Target, fluorescence recovery protein from Betaproteobacteria: MQTNELTRNLNWSSAEKKIARAAFDAALERERAAARREVERILLSSPDSAEIWHVRDYLNEKAREIDTKYDYRYSVLIDVFALLVAQGWLTLDELMGLHSEKLGLIQAASAYWGKRDA

Starting binder, a nanobody: DVQLVESGGGLVQAGGSLRLSCAASGFTLEENDMYWGRQAPGKGREWVSGIYAVGGSIAYASSVKGRFTISRDNAKNTLYLQMNNLKPEDTALYYCVKLDYHFNLERLRIQIDGYWGQGTQVTVSS

The two are predicted to dock like this:
């Protein structure tokens, strides 16, 4: 019996790379837009001027999260997309056009993220 | 310990059929994602068909769709690949793979590893 990391050596065609780039960029923009809305909500929900420090802490954590998970290397894109789908930043429909192996792995890994949260 | 033992390969004429078996031990096959892969001489590994327990889906490579059927028998802890209308290009070493998922919550990563056995040879003569 042998073990090896399966996703590092997947081949990505030119067409798949275009789909992946578009999906990655769309998810990132959605997450940034949501962060902007959350800042607005925090500030509007309280007149306390100290809420600016709550916003700073929120944005620092959000920035760390985004920098950690948005990694555009083909060797890790299955992982990246699985988490983004699990979190709701991306849908499997937006990845249609990827070969069925990649879609299967993304869907499977996404479901495992949901199982861990339960 | 995880073990996967493939069997059912052999020599068959084009148009024929074979059923491959993958006997699993050390884990419950029903709870795990599995797939069949193959490797022809001098070529890279090719994913053939997967069965994804948590997501509840089955998928096939386009080259085998309509001819091959993946299934499992949970009571026997065994994965199957029914191969019909075999072609010479199906000649390969066939192996089953158990997918393993390792979370790194600090890096927000999931690493996907595969465990596989030695495989079973399928040779399709023209």
């Amino acid at each position: 019996m042998q073990t090896n990391e399966l996703t590092r050596n997947l081949n990505w065609s030119s067409a798949e790379k275009k789909i992946a780039r578009a999906a990655f960029d769309a998810a990132l923009e959605r997450e940034r837009a949501a962060a902007r809305r959350e800042v607005e909500r925090i500030l509007l929900s309280s007149p306390d001027s100290a809420e600016i420090w709550h916003v700073r802490d929120y944005l620092n954590e959000k920035a760390r999260e985004i920098d950690t998970k948005y990694d555009y290397r083909y060797s890790v894109l299955i992982d990246v997309f699985a988490l983004l789908v699990a979190q709701g930043w991306l849908t499997l429909d937006e990845l249609m056009g990827l070969h069925s192996e990649k879609l299967g792995l993304i869907q499977a890994a996404s479901a495992y993220w949901g199982k861990r949260d339960a | 310990d995880v073990q996967l033992v493939e069997s059912g390969g052999g020599l068959v004429q084009a148009g024929g059929s074979l059923r491959l078996s993958c006997a699993a031990s050390g884990f419950t096959l029903e709870e795990n994602d599995m797939y069949w892969g193959r490797q022809a001489p001098g070529k890279g590994r090719e994913w053939v068909s997967g069965i994804y327990a948590v997501g509840g889906s089955i998928a096939y490579a386009s080259s085998v769709k309509g001819r091959f059927t993946i299934s499992r028998d949970n009571a026997k802890n065994t994965l199957y690949l029914q191969m019909n209308n075999l072609k010479p290009e199906d000649t390969a070493l066939y192996y089953c793979v158990k997918l393993d998922y390792h979370f790194n919550l600090e890096r927000l990563r999931i690493q996907i590893d595969g465990y596989w056995g030695q495989g079973t040879q399928v040779t399709v003569s023209s």

The site combines the target's N-terminal loop, around Leu6, with helices and loops running from Glu65 to Asp117. The binder's CDR3 reaches across both, while CDR2 and nearby framework residues meet the helix that begins around target Ser100. Numbering is sequential along each chain rather than by an antibody scheme, and edited residues always belong to the binder.

All structures and binding outcomes here are predictions, with no measurements behind them. Each variant is compared with the reference, the best design so far.

## Variant 1

According to the structural model, Leu29 to Phe, Phe103 to Lys and Asp113 to Thr together increase binding. In CDR3, Lys103 gives up the phenylalanine's contact with target Arg116 but still lies against Tyr112 and Trp113, and it hydrogen-bonds to the Lys115 backbone. Thr113 settles against target Asn4, while position 29 makes no steady contact. Lysine's greasy stem and polar tip may suit this helix end, though its contribution is not isolated. This becomes the reference.

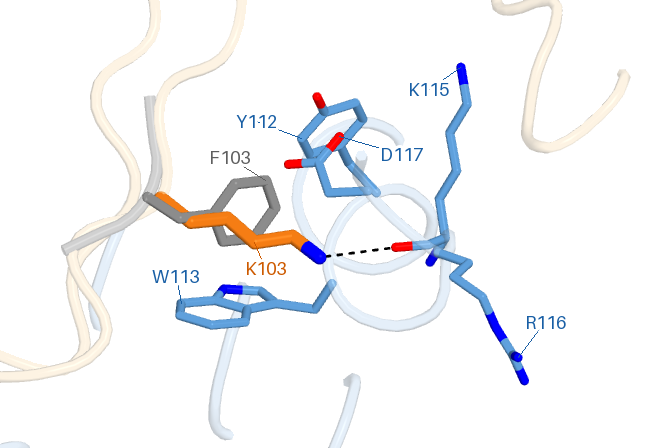
Phe103 to Lys near target Tyr112, Trp113 and Lys115, with the old side chain gray, the new one orange and target residues blue. Only one of the repeated predictions is pictured each time, with dashes for its possible hydrogen bonds; the description keeps to bonds found in a majority of the models.

## Variant 2

Gly55 to Leu, Ser57 to Asn and Arg109 to Phe give a predicted affinity loss. Arg109 forms a salt bridge with target Asp71 and a hydrogen bond to the Thr68 backbone, and phenylalanine can make neither. That probably outweighs Leu55's new packing on target Gln107 and Ala111. Asn57 preserves serine's hydrogen bond to target Gln107. The reference stands.

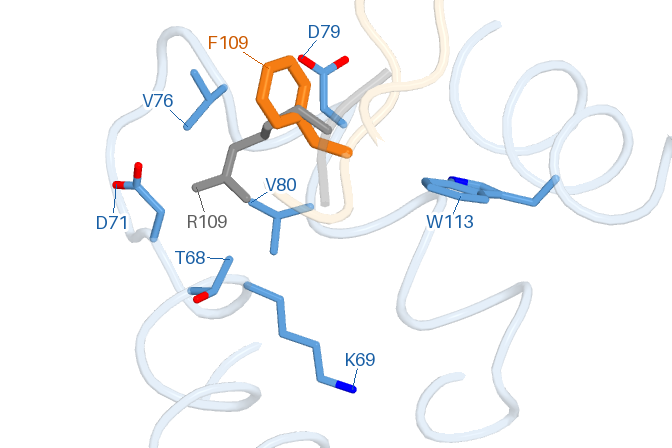
Arg109 to Phe near target Thr68 and Asp71.

## Variant 3

Were the binder to take on Ala53 to Thr, Asp100 to Glu and Glu106 to Arg, the expected result would be improved binding. Positions 53 and 100 have no steady target contact, and 106 only grazes target Thr68. Binder Gln111 gains a hydrogen bond to target Glu5, but some packing is lost elsewhere, so the contacts offer no clear explanation. The edits are carried forward.

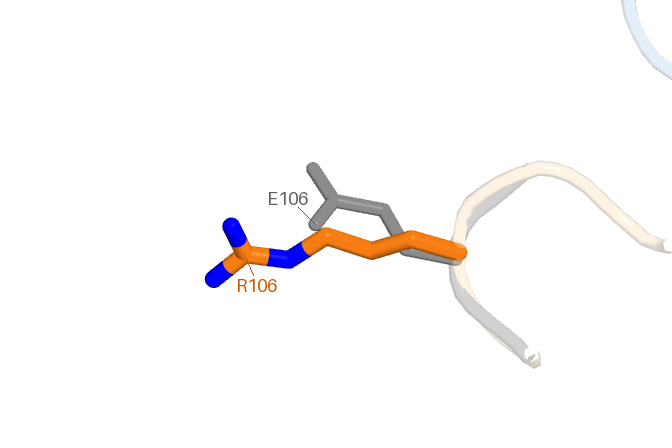
Glu106 to Arg, with no target residue close enough to draw.

## Variant 4

Glu30 to Ser likely leaves complex formation unaffected. This CDR1 position has no lasting contact with either side chain, and a new hydrogen bond from binder Arg45 to target Gln2 brings no evident benefit. The reference keeps Glu30.

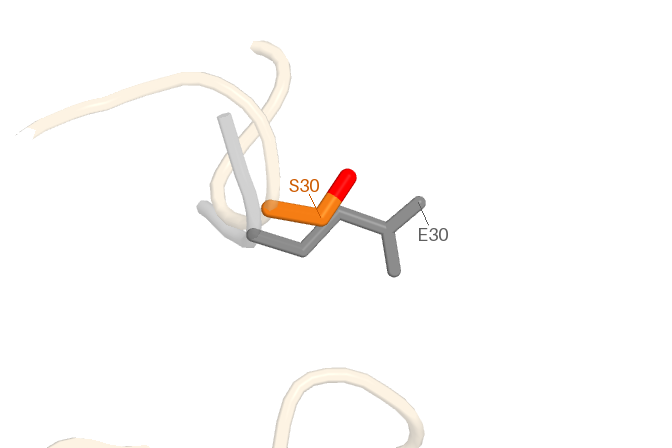
Glu30 to Ser, with no target residue within drawing range.

## Variant 5

In the model, Ile112 to Arg sharply decreases binding. The isoleucine, in CDR3, makes a backbone hydrogen bond with target Leu6 and nestles against Thr7, Leu105 and Ala109. Arginine trades all this for a salt bridge with target Asp79, apparently poor compensation for a close hydrophobic fit. Ile112 stays.

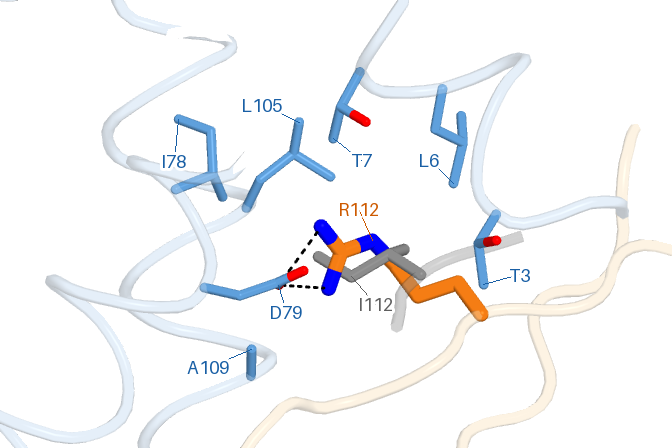
Ile112 to Arg among target Leu6, Thr7, Asp79, Leu105 and Ala109.

## Variant 6

Gly56 to Asp, Ile110 to Leu and Gln111 to Ser lower the predicted affinity. Leu110 covers target Ala109, Tyr112 and Trp113 as isoleucine does, and position 56 remains out of contact. Ser111 loses glutamine's hydrogen bond and packing with target Glu5, and binder Leu99 leaves target Leu6. A looser hold on the N-terminal loop may be responsible. The reference is unchanged.

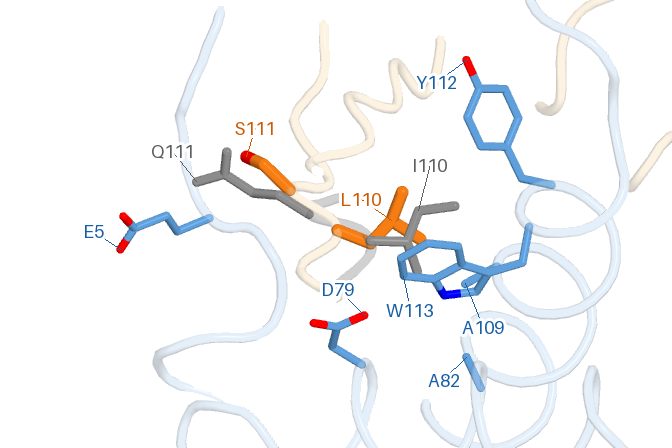
Ile110 to Leu and Gln111 to Ser near target Glu5, Ala109, Tyr112 and Trp113.

## Variant 7

Were Leu108 to Ser, Ile110 to Val and Gln111 to Met adopted, the predicted result would be a large loss of binding. Leu108 rests on target Thr68, Lys69 and Leu83, which serine hardly reaches. Val110 falls short of target Ala109, and Met111 touches target Glu5 without hydrogen-bonding to it. Shrinking the hydrophobic side chains plausibly leaves CDR3 underpacked. None is kept.

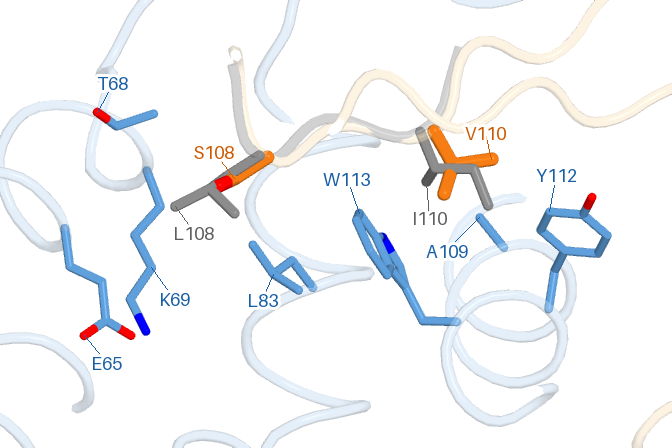
Leu108 to Ser and Ile110 to Val near target Thr68, Lys69, Leu83 and Ala109.

## Variant 8

Tyr35 to Gln, Thr113 to Asn and Gly114 to Phe likely make little difference to complex formation. Gln35 loses tyrosine's packing on target Leu6, while Asn113 moves onto that leucine from Thr3, Asn4 and Glu5. Phe114 shifts a backbone hydrogen bond from target Asn4 to Glu5 and adds packing on Arg8 and Leu105. Gains and losses may cancel, and the reference stands.

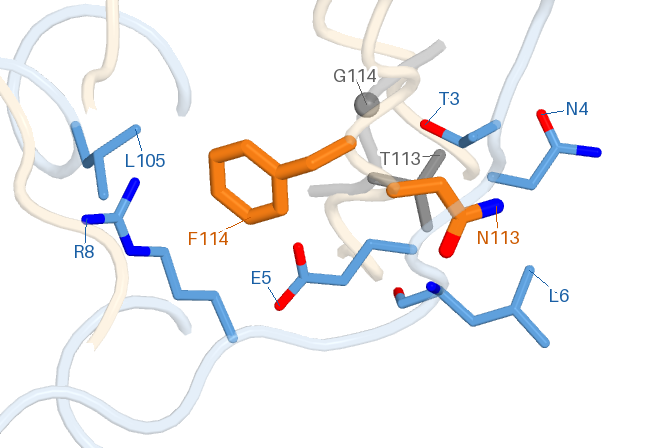
Thr113 to Asn and Gly114 to Phe beside target Asn4, Glu5, Leu6, Arg8 and Leu105.

## Variant 9

According to the model, Ile112 to Phe greatly decreases binding. The ring touches target Ile78 and Ala109, but the backbone hydrogen bond with Leu6 and the packing on Thr7 and Leu105 disappear. Since arginine loses these too, the position seems to need a compact shape, and hydrophobicity alone is insufficient. Ile112 is retained.

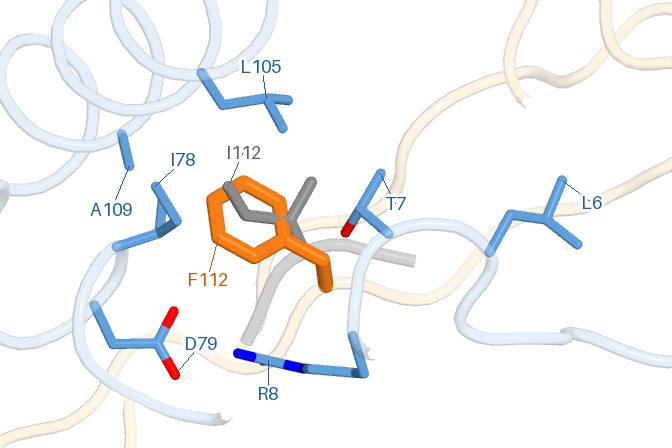
Ile112 to Phe among target Leu6, Thr7, Ile78 and Ala109.

## Variant 10

Gly55 to Asp, Leu99 to Ile and Ile110 to Leu give a predicted affinity gain. Leu110 keeps its predecessor's packing and adds a backbone hydrogen bond to target Asp79. Ile99 stays on target Leu6. Asp55 makes no steady contact, though neighboring Val54 now reaches target Gln107. Leu110 also appears in variant 6, without the new bond, so its value may depend on the accompanying edits. This is the new reference.

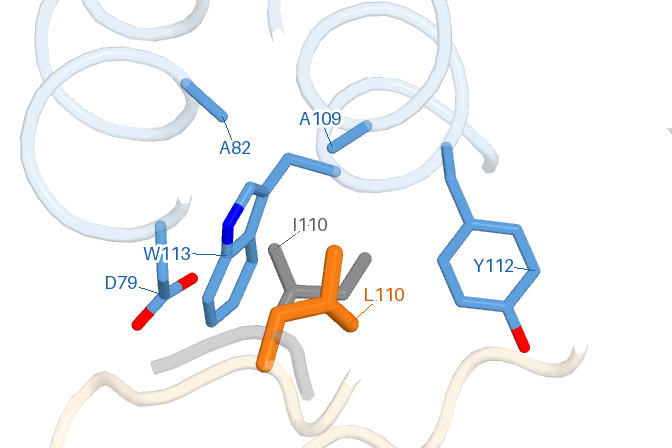
Ile110 to Leu near target Asp79, Ala109, Tyr112 and Trp113.

## Variant 11

Were the binder to carry Asp33 to Arg, Tyr101 to Phe and Lys103 to Arg, much weaker binding would be expected. Arg33 gains packing on target Ala108, and Phe101 preserves tyrosine's contacts. Lys103 in the reference has a salt bridge with target Asp117 and a hydrogen bond to the Lys115 backbone. Arg103 loses both, bonding to the target's Tyr112 backbone instead, which suggests that geometry matters as well as charge. The edits are dropped.

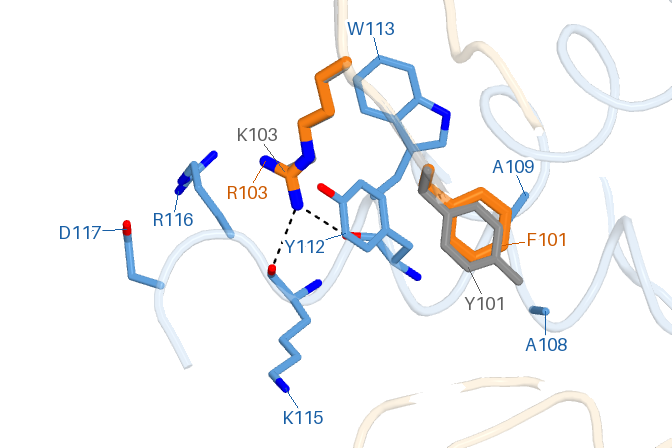
Tyr101 to Phe and Lys103 to Arg near target Tyr112, Trp113, Lys115 and Asp117.

## Variant 12

Tyr52 to Thr, Leu108 to Phe and Arg109 to Phe likely disfavor complex formation strongly. In CDR2, Thr52 loses the tyrosine ring's cover of target Gly104 and Ala108, small residues that leave room for a large partner. Phe108 slides from target Thr68 toward Glu65, and Phe109 again forfeits the Asp71 salt bridge. Any of these could contribute. The reference stands.

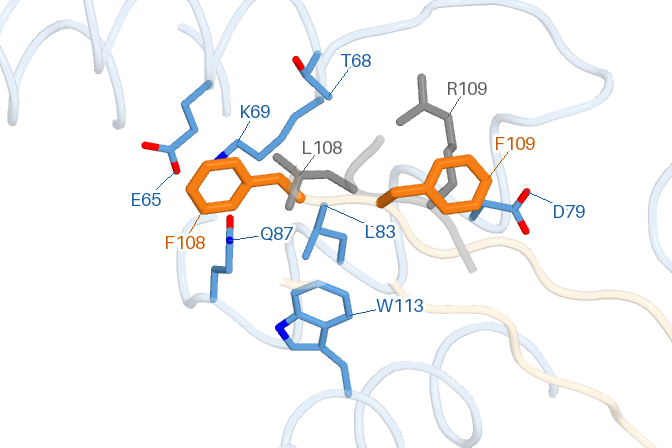
Leu108 to Phe and Arg109 to Phe near target Glu65, Thr68 and Lys69.

## Variant 13

According to the structural model, Tyr35 to Phe increases binding. Both rings lie against target Leu6, and no new contact accounts for the gain. The edit removes only a hydroxyl, which may be costly to bury beside a leucine. Phe35 joins the reference.

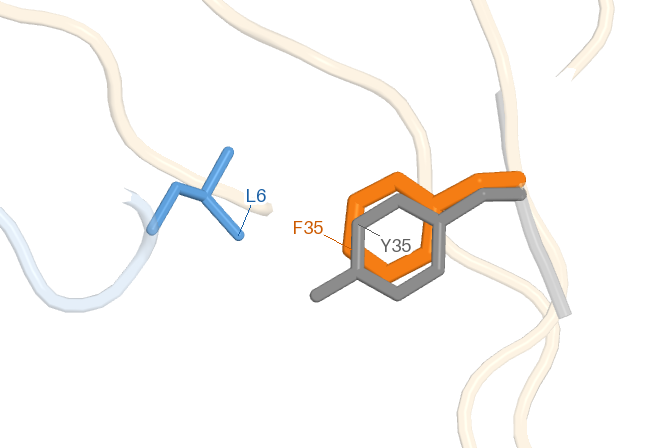
Tyr35 to Phe beside target Leu6.

## Variant 14

Phe35 to Trp, Gln111 to Val and Ile112 to Lys give a large predicted affinity loss. Trp35 still meets target Leu6, and position 111 is out of contact before and after. Lys112 abandons target Leu6 and Thr7 for a salt bridge with Asp79, and the binder shifts on the target. The resemblance to variant 5 points to position 112 as a probable cause. None is carried forward.

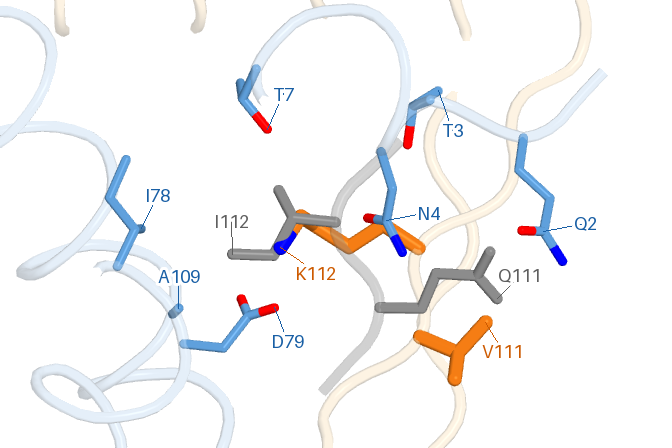
Gln111 to Val and Ile112 to Lys near target Thr7 and Asp79.

## Variant 15

With Leu105 to Asp, Arg107 to Phe and Leu110 to Phe, the expected result is a large loss of binding. Positions 105 and 107 have at most glancing contacts, and Phe110 keeps leucine's interactions while adding packing on target Asp79. Binder Lys103 loses its hydrogen bond to target Lys115, but the contacts do little to explain so large a drop. The reference is unchanged.

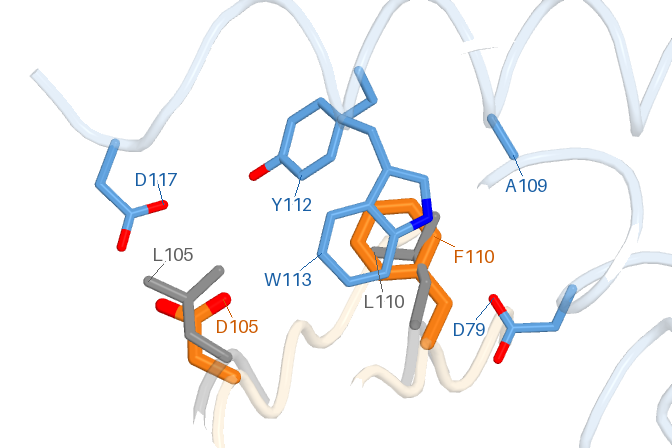
Leu105 to Asp and Leu110 to Phe near target Asp79, Trp113 and Asp117.

## Variant 16

Ala59 to Met, Ile99 to Tyr and Tyr101 to Asn likely weigh heavily against complex formation. Met59 gains packing on target Leu103 and Gly104, but Tyr99 leaves target Leu6 for Ala108. Asn101 touches target Tyr112, with a backbone hydrogen bond, yet loses the ring's contact with Ala108 and Ala109. The lost hydrophobic packing probably dominates. The reference stands.

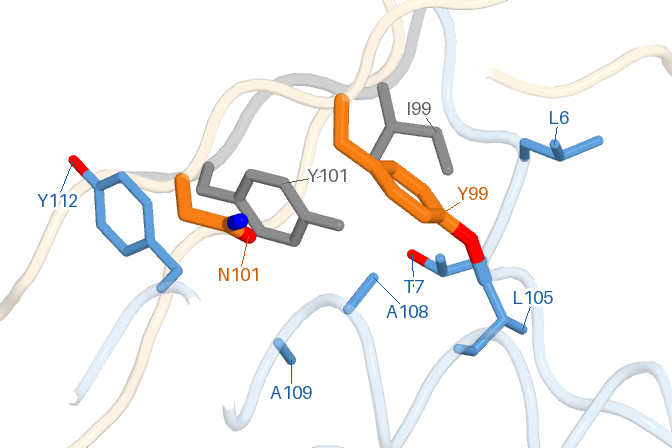
Ile99 to Tyr and Tyr101 to Asn near target Leu6, Ala108, Ala109 and Tyr112.

## Variant 17

In the model, Val54 to Ala, Arg109 to Phe and Leu110 to Gln sharply decrease binding. Ala54 loses valine's packing on target Gln107 and only brushes Ala111, while Phe109 makes no steady contact. Gln110 keeps target Trp113 and reaches Leu83, but gives up Ala109, Tyr112 and the bond to Asp79. Packing and polar anchoring seem to suffer together, and the edits are discarded.

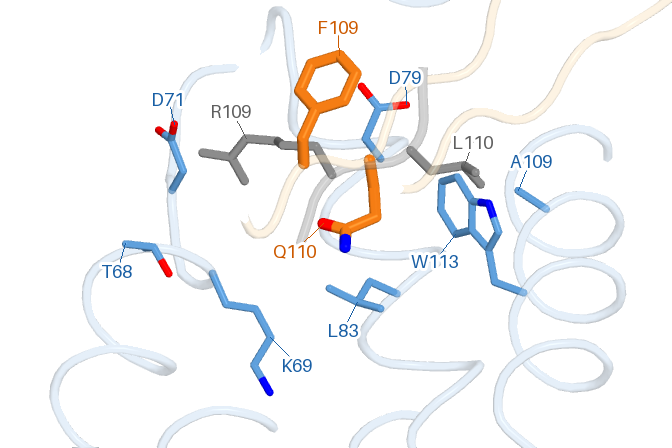
Arg109 to Phe and Leu110 to Gln near target Asp71, Asp79, Ala109 and Trp113.

## The resulting design

The best design is variant 13, which also carries the edits of variants 1, 3 and 10: DVQLVESGGGLVQAGGSLRLSCAASGFTFEENDMFWGRQAPGKGREWVSGIYTVDGSIAYASSVKGRFTISRDNAKNTLYLQMNNLKPEDTALYYCVKIEYHKNLRRLRLQITGYWGQGTQVTVSS

It is predicted to bind far better than the starting nanobody, and its interface is modelled with confidence.

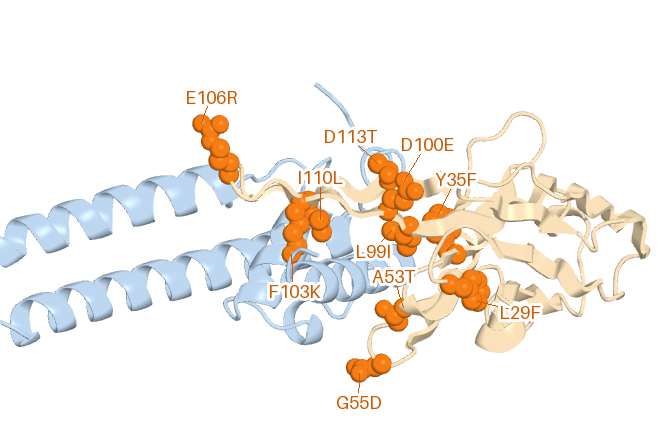
The whole final complex, with the target pale blue, the binder pale orange and side chains that differ from the start as orange spheres.

## What this target wants

At the target's N-terminal loop, the predictions favor nonpolar side chains around Leu6: binder Phe35, Ile99 and Ile112. The clearest evidence is here, since single edits favor phenylalanine over tyrosine at 35, and isoleucine over arginine or phenylalanine at 112.

Elsewhere the evidence comes from combined edits and is less certain. Along the target helix from Gly104 to Trp113, the predictions favor aromatic rings at binder positions 52 and 101 and branched aliphatic residues at 54 and 110, with Leu108 resting on target Thr68 and Lys69. They favor positive charge in specific places: binder Lys103 toward target Asp117, and Arg109 toward Asp71. Framework Trp47 and Tyr60 also meet target Ser100, but remain untested.

The changes to avoid, on these predictions, are shrinking the packing residues, replacing Arg109 with phenylalanine, and giving up Ile112's fit for a salt bridge with target Asp79.